Client: The target is a murein L,D-transpeptidase from an unclassified Okeania: MKTFLLLTNTGKLDYTGCNILKLEYVKDSEPVDSIHCCSGAPGRQFFRKGCDSWARSLEPLPEGQWYVDDIVWAGDTDVFDAYQIWSSGIGPVTIPLEYVGPEETDRSAIEIHIDWNSRYSPGTAGCIGIYSIEDMKKLVEWLRESDPRDLFVDWELGSCPISAE

The starting nanobody is: QVQLVETGGGLVQPGGSLRLSCTASGIIFMVYWMNWVRQAPGKGLEWLSSINPEGGRTTYADSVKGRFTISRDNAKNTLYLQMNSLQPDDTAVYFCARGVPVGGELEPDNWGQGTQVTVSS

A model of the two together, with the target as the first chain:
């Protein structure tokens, strides 16, 4: 596997208390670009493996391998338009994620989206929240350029108690 | 908790060979560039070799080209350094390190504890 996305924790906090995460674009085994993002709510910044991650925890998405699904556009076009927002306040684009493993998880409905209200309503319920429209445009360009379908989320955790050893 | 553990060091005569191993835990090993560095007594760190995530791209410092070979086994979460034609000035503590080399410079994210290699007649 030569082209993928890698999500790691920078170890730094934003001004709201969320961990600043780094989403890195690796193309042909070279790290070519990255953006900062967040996951989970302030006060819920507990990084877990899938086996320890609970639905409705408001914690960051669990560690593991995720499948990056097709880009979903709010405006029924593949043109970036910041005014095309779903009634939920999300948009103009989302990128659904499906957990692959190696553990099992109860976490579902995880996606990448812009966090439009990060200043006043920081964090997410578990989705990967992109801080700016500029950074989301970069991500869309990466997806269009090489179609990376693998996302590795590495929180540098040990094995789950029920995982293979 | 990232853990990198080097093994395989020891005492060897000049011209001898050693194979170092570095076992990784607490990371998704297969997605990272890995490196070997060494520190000789009283000296700074010296980058020796790098290998990309899938193992198809390797680079070497001039001081070790042709004598040392970096490799990895992602199924075993293990990095290797085969060292041949060892000389006394190869005496050092050898570390494995996670990080991408930039222009032949390395600022590693993590290091192992190191393994001592001593080349002496």
């Amino acid at each position: 596997m030569k082209t993928f996305l890698l999500l790691t924790n920078t170890g730094k906090l934003d001004y709201t208390g969320c961990n600043i995460l780094k989403l890195e674009y690796v193309k042909d085994s070279e790290p070519v670009d990255s953006i900062h993002c967040c996951s989970g709510a302030p006060g819920r910044q507990f990084f877990r493996k899938g086996c320890d991650s609970w639905a409705r925890s408001l914690e960051p998405l669990p560690e593991g391998q995720w499948y990056v699904d097709d880009i979903v556009w709010a405006g029924d076009t593949d043109v970036f338009d910041a005014y095309q927002i779903w009634s939920s306040g999300i948009g103009p684009v989302t990128i659904p994620l499906e957990y692959v493993g190696p553990e099992e998880t109860d976490r579902s409905a995880i996606e990448i989206h812009i966090d439009w209200n990060s200043r006043y309503s920081p964090g997410t319920a578990g989705c990967i929240g992109i801080y700016s429209i500029e950074d989301m445009k970069k991500l869309v360009e990466w997806l269009r350029e090489s179609d990376p379908r693998d996302l590795f989320v590495d929180w540098e955790l040990g094995s789950c108690p029920i995982s293979a050893e | 908790q990232v853990q990198l553990v080097e093994t395989g060091g020891g005492l060897v005569q000049p011209g001898g060979s050693l194979r170092l191993s570095c076992t990784a835990s607490g990371i998704i090993f297969m997605v990272y560039w890995m490196n070997w560095v060494r520190q000789a007594p009283g000296k700074g760190l010296e980058w020796l070799s790098s290998i990309n995530p899938e193992g198809g791209r390797t680079t070497y410092a001039d001081s070790v080209k042709g004598r040392f070979t970096i490799s990895r086994d992602n199924a075993k979460n293990t990095l290797y350094l085969q060292m041949n034609s060892l000389q006394p000035d190869d005496t050092a503590v050898y570390f494995c390190a996670r990080g991408v080399p930039v222009g032949g410079e390395l600022e590693p994210d993590n290091w192992g504890q190191g393994t001592q290699v001593t080349v002496s007649s």

How does it sit, numbering each chain sequentially?

Consultant: Binder I28, M30 and V31 in CDR1 cover a hydrophobic strand patch formed by target F4, L6 and F152. Binder Y32 and R98 engage target D154 and E156, while CDR2 meets the target loop around S29. All structures and outcomes here are computed predictions, and real binding may differ.

Client: Take Y to R at position 32 and R to Y at position 98. Y32 touches target L6 and hydrogen-bonds to D154; R98 salt-bridges target E156. Would this variant outcompete the parent sequence?

Consultant: No, it is predicted to lose. No reliable pose emerges, though removing two polar anchors is a plausible cause.

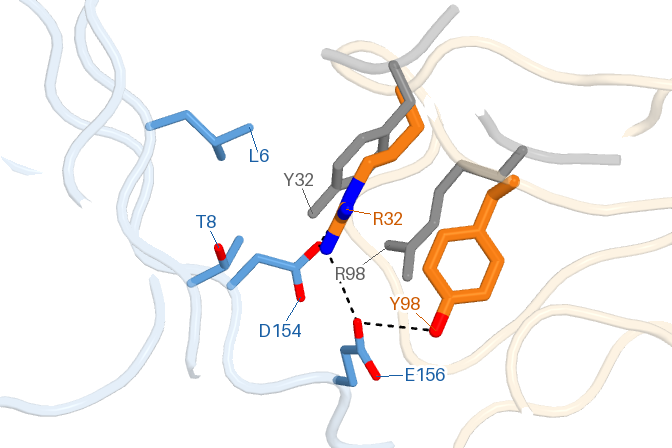
Y to R at position 32 and R to Y at position 98, with old side chains gray, new ones orange, and target L6, D154 and E156 blue. Only one of the repeated predictions is pictured each time, with dashes for its possible hydrogen bonds; only those that persist from model to model count as bonds in the text.

Client: Binder I27 touches target E156, and V31 touches target F4, L6 and F152. Do I to T at position 27 and V to N at position 31 strengthen binding?

Consultant: No, predicted binding weakens greatly. The pose is uncertain; asparagine may suit the hydrophobic patch poorly, but neither change is isolated.

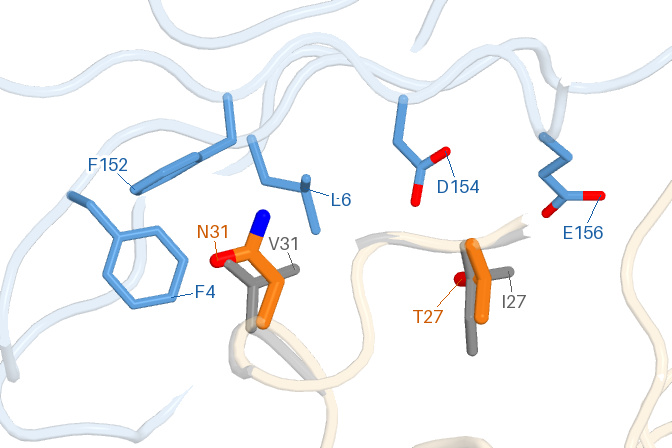
V to N at position 31 and I to T at position 27, overlaid on the parent pose near target F4, L6, F152 and E156.

Client: Binder R57 salt-bridges target E30, while P101 in CDR3 has no steady contact. Do R to K at position 57 and P to F at position 101 make a better binder?

Consultant: Yes, in the predictions, and this becomes the parent sequence. F101 rests against target E30 and P31, K57 hydrogen-bonds to the target's D28 backbone, and binder P53 now meets target S29. The added aromatic packing may outweigh the lost salt bridge.

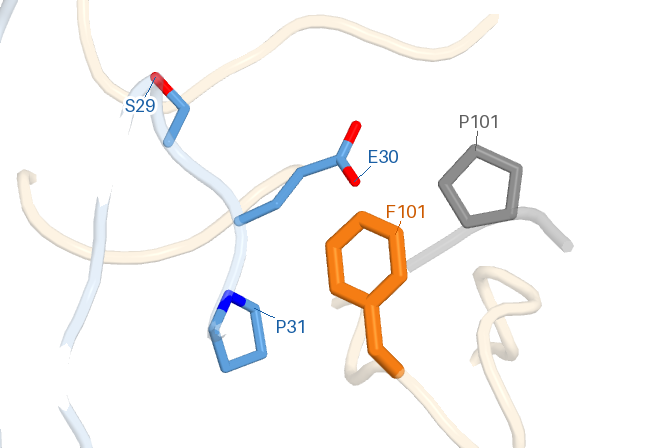
P to F at position 101 near target E30 and P31, with the old binder overlaid on the new pose.

Client: Characterise Y to R at position 32 with F to I at position 101. Y32 hydrogen-bonds to target D154, and F101 covers target E30 and P31.

Consultant: Severely impaired binding is expected. Without a dependable pose, I can only suggest that one or both rings matter.

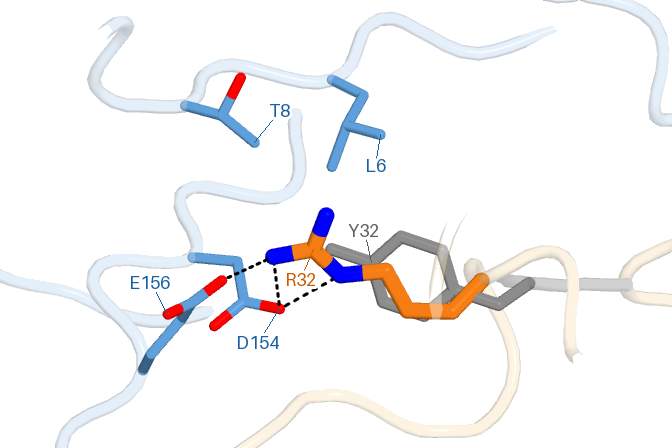
Y to R at position 32 near target L6 and D154.

Client: Binder N52 hydrogen-bonds to target S29, beside F101's contact with target E30 and P31. Would N to L at position 52 with F to D at position 101 outcompete the parent sequence?

Consultant: No, it is predicted to lose badly. Its placement is unclear, but leucine cannot make that hydrogen bond, and aspartate may repel target E30.

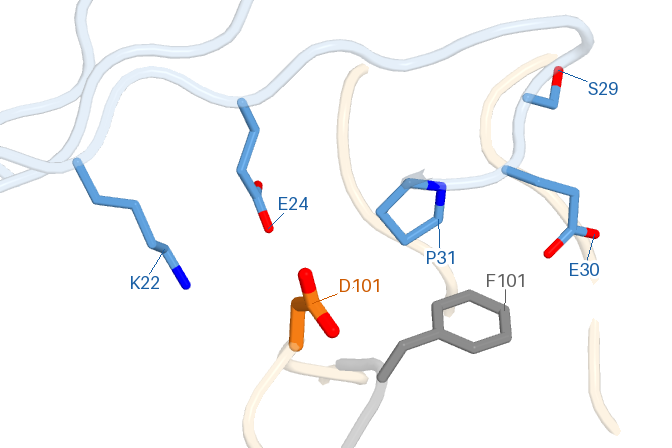
F to D at position 101 near target E30 and P31.

Client: Binder I27 grazes target D154; W33 lies against target S29 and E30, bonding to the S29 backbone. Do I to Y at position 27 and W to N at position 33 strengthen binding?

Consultant: No, modelled binding weakens sharply. Y27 only brushes target D154 and L157, N33 hardly reaches target S29, and binder V31 loses target L6. Asparagine probably leaves much of tryptophan's space empty.

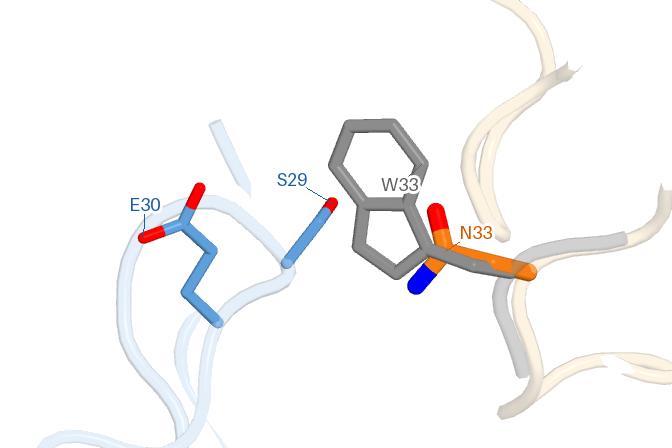
W to N at position 33 beside target S29 and E30.

Client: Does W to Y at position 33 alone, replacing those same tryptophan contacts, make a better binder?

Consultant: No, a worse one is predicted. Y33 still lies against target S29 and E30, but hydrogen-bonds to E30 instead. Tryptophan's shape or its bond to the target backbone seems to matter beyond simply being aromatic.

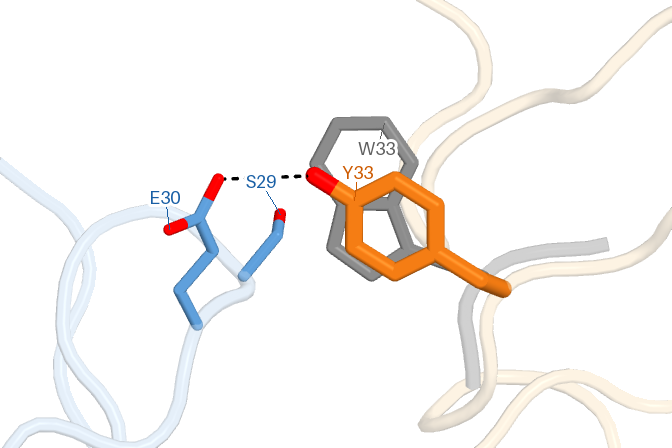
W to Y at position 33 beside target S29 and E30.

Client: Characterise I to R at position 27 with V to I at position 31. I27 skims target D154, and V31 sits on target F4, L6 and F152.

Consultant: Greatly impaired predicted binding, with no trustworthy pose. Isoleucine might crowd the patch, or arginine might be responsible.

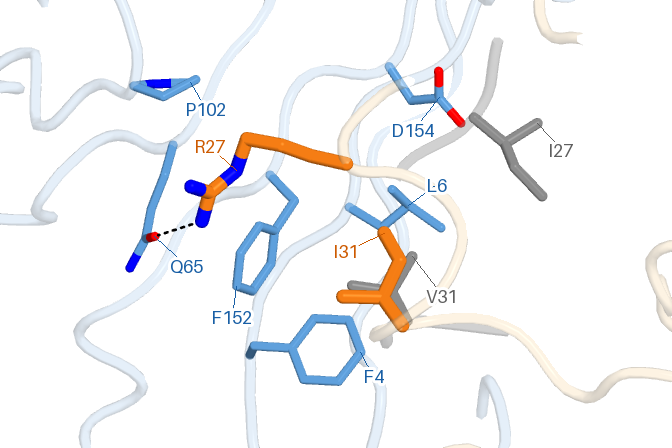
V to I at position 31 and I to R at position 27 near target F4, L6, F152 and D154.

Client: Binder M30 rests on target F152. Would M to Y at position 30 outcompete the parent sequence?

Consultant: No, it is expected to lose. Y30 keeps target F152 and adds P161 and I162, but binder V31 loses target L6. The rigid ring may shift CDR1, so extra contacts need not help.

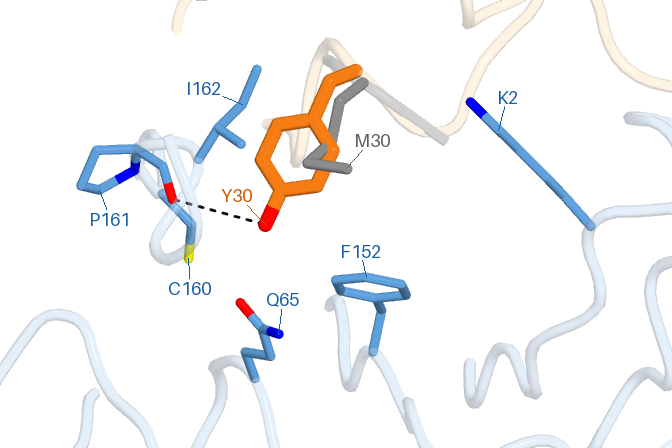
M to Y at position 30 near target F152, P161 and I162.

Client: Binder P53 touches target S29, and K57 bonds to the target's D28 backbone. Do P to N at position 53 and K to R at position 57 strengthen binding?

Consultant: Yes, stronger binding is predicted, and both carry forward. N53 hydrogen-bonds to target S29, while R57 keeps the D28 bond and restores the E30 salt bridge. Both plausibly help by offering donors to an oxygen-rich loop.

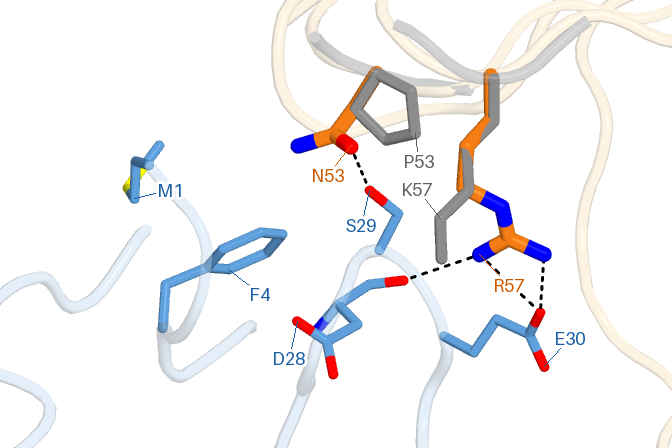
P to N at position 53 and K to R at position 57 near target D28, S29 and E30.

Client: Binder G56 in CDR2 has no steady contact. Does G to D at position 56 make a better binder?

Consultant: Yes, the predictions say so, and it joins the parent sequence. D56 forms a salt bridge with target K2, which likely explains the gain from this single change.

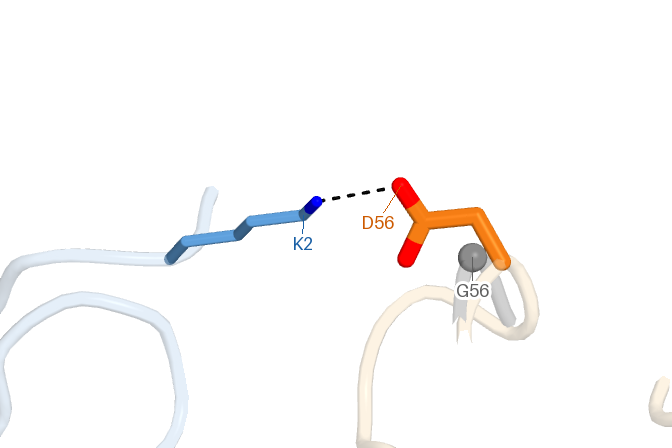
G to D at position 56 beside target K2.

Client: Characterise G to S at position 26 with Y to R at position 32. G26 grazes target D154, E156 and L157; Y32 touches and hydrogen-bonds to D154.

Consultant: Heavily impaired binding is computed. S26 brushes target L157 and R32 salt-bridges D154, yet binder I28, N53 and D56 lose their bonds to target D154, M1 and K2, respectively. Binder I27 gains contacts, suggesting a rearrangement that the new charge pair cannot repay.

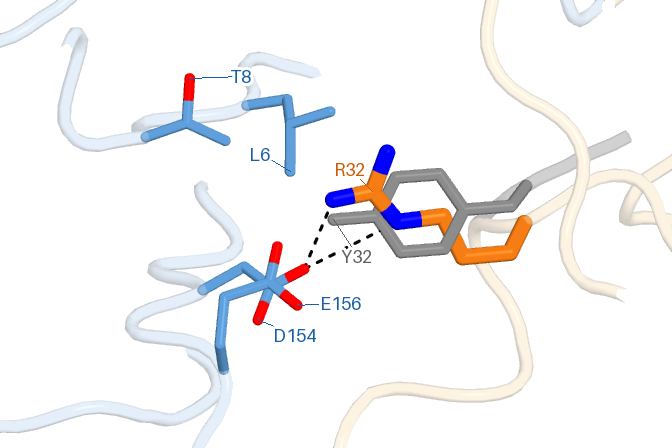
Y to R at position 32 near target D154 and E156.

Client: Binder M30 contacts target F152, and R98 pairs with target E156. Would M to W at position 30 with R to N at position 98 outcompete the parent sequence?

Consultant: No, it is predicted to fall far behind. The pose is unresolved; excess bulk and a lost charge pair are both possible causes.

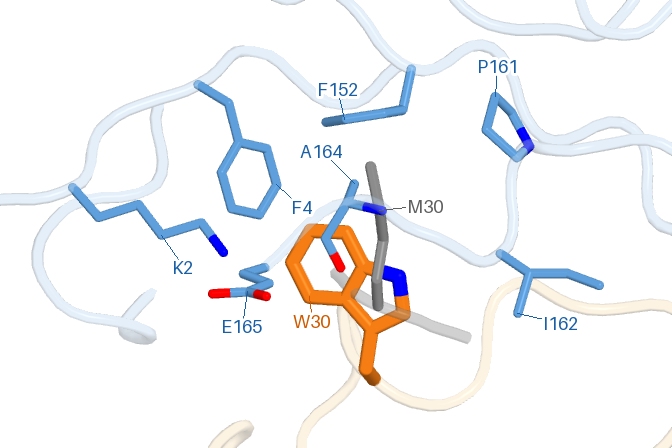
M to W at position 30 near target F4, F152 and P161.

Client: Binder N53 hydrogen-bonds to target M1 and S29, and R57 holds target D28 and E30. Do N to F at position 53 and R to K at position 57 strengthen binding?

Consultant: No, predicted binding drops steeply. F53 meets target F4, V26 and S29, and K57 keeps the E30 bridge, but both positions lose their hydrogen bonds. Binder W33 and F101 also lose some packing, perhaps because the new ring displaces them.

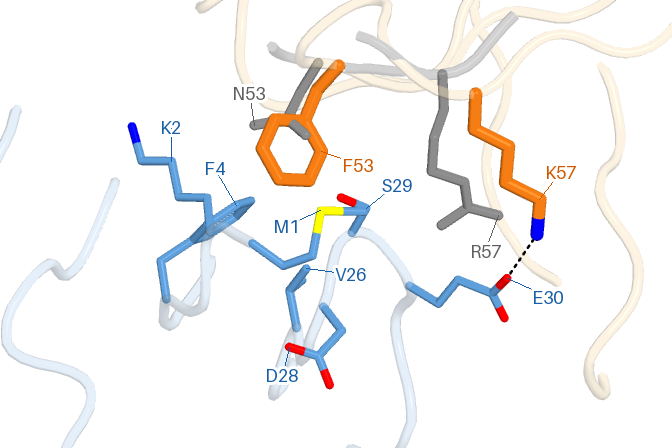
N to F at position 53 and R to K at position 57 near target F4, V26, S29 and E30.

Client: Binder I27 only skims target D154 and E156. Does I to R at position 27 alone make a better binder?

Consultant: No, a far worse one is predicted, with no reliable pose. Those light contacts don't explain it. This change could also account for the earlier loss alongside isoleucine at position 31.

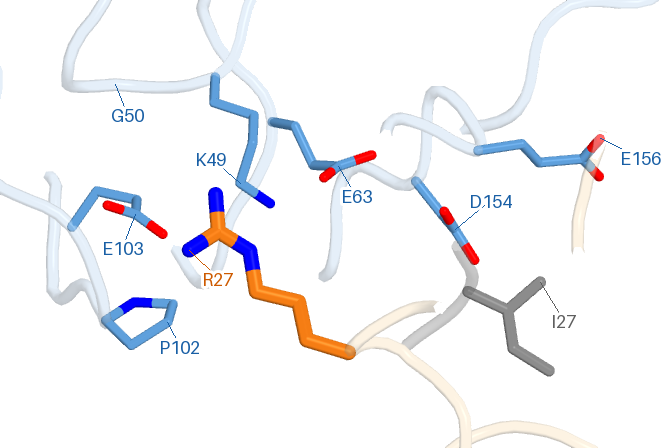
I to R at position 27, overlaid on the parent pose near target E63, D154 and E156.

Client: Characterise I to F at position 28 with M to E at position 30. Both old residues touch target F152, and I28's backbone bonds to target D154.

Consultant: Greatly impaired binding is expected. F28 spreads onto target E63, G64 and P102 without that backbone bond, binder E30 scarcely reaches target F152, and binder N53 loses its bond to target M1. Added bulk, or charge beside a hydrophobic patch, may unseat CDR1.

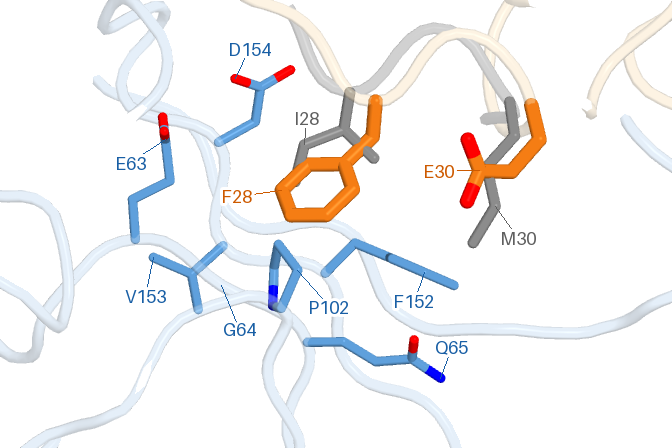
I to F at position 28 and M to E at position 30 near target E63, F152 and D154.

Client: Which variant comes out best overall?

Consultant: The one carrying P to N at position 53, G to D at position 56 and P to F at position 101, with R57 restored. It is predicted to bind far better than the start: QVQLVETGGGLVQPGGSLRLSCTASGIIFMVYWMNWVRQAPGKGLEWLSSINNEGDRTTYADSVKGRFTISRDNAKNTLYLQMNSLQPDDTAVYFCARGVFVGGELEPDNWGQGTQVTVSS

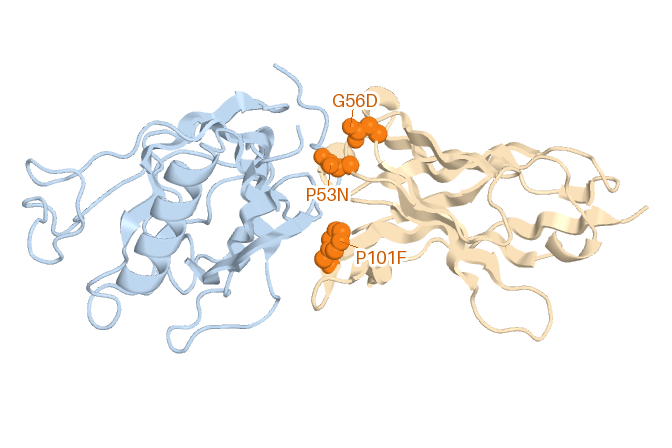
The final complex, with the target pale blue, the binder pale orange and side chains differing from the start as orange spheres.

Client: What does this target want from a binder?

Consultant: The predictions favor moderately sized hydrophobic residues at binder positions 28, 30 and 31 over the target's F152 patch, with Y32 and R98 engaging target D154 and E156. Along target D28 to P31, they favor binder W33 and F101 for packing, asparagines at 52 and 53 for hydrogen bonds, and arginine at 57. Aspartate at 56 complements target K2.

They disfavor arginine at binder position 27 and tyrosine at 30 or 33. Paired changes also argue, less directly, against arginine at 32, large rings at 28 or 53, and giving up R98 or F101.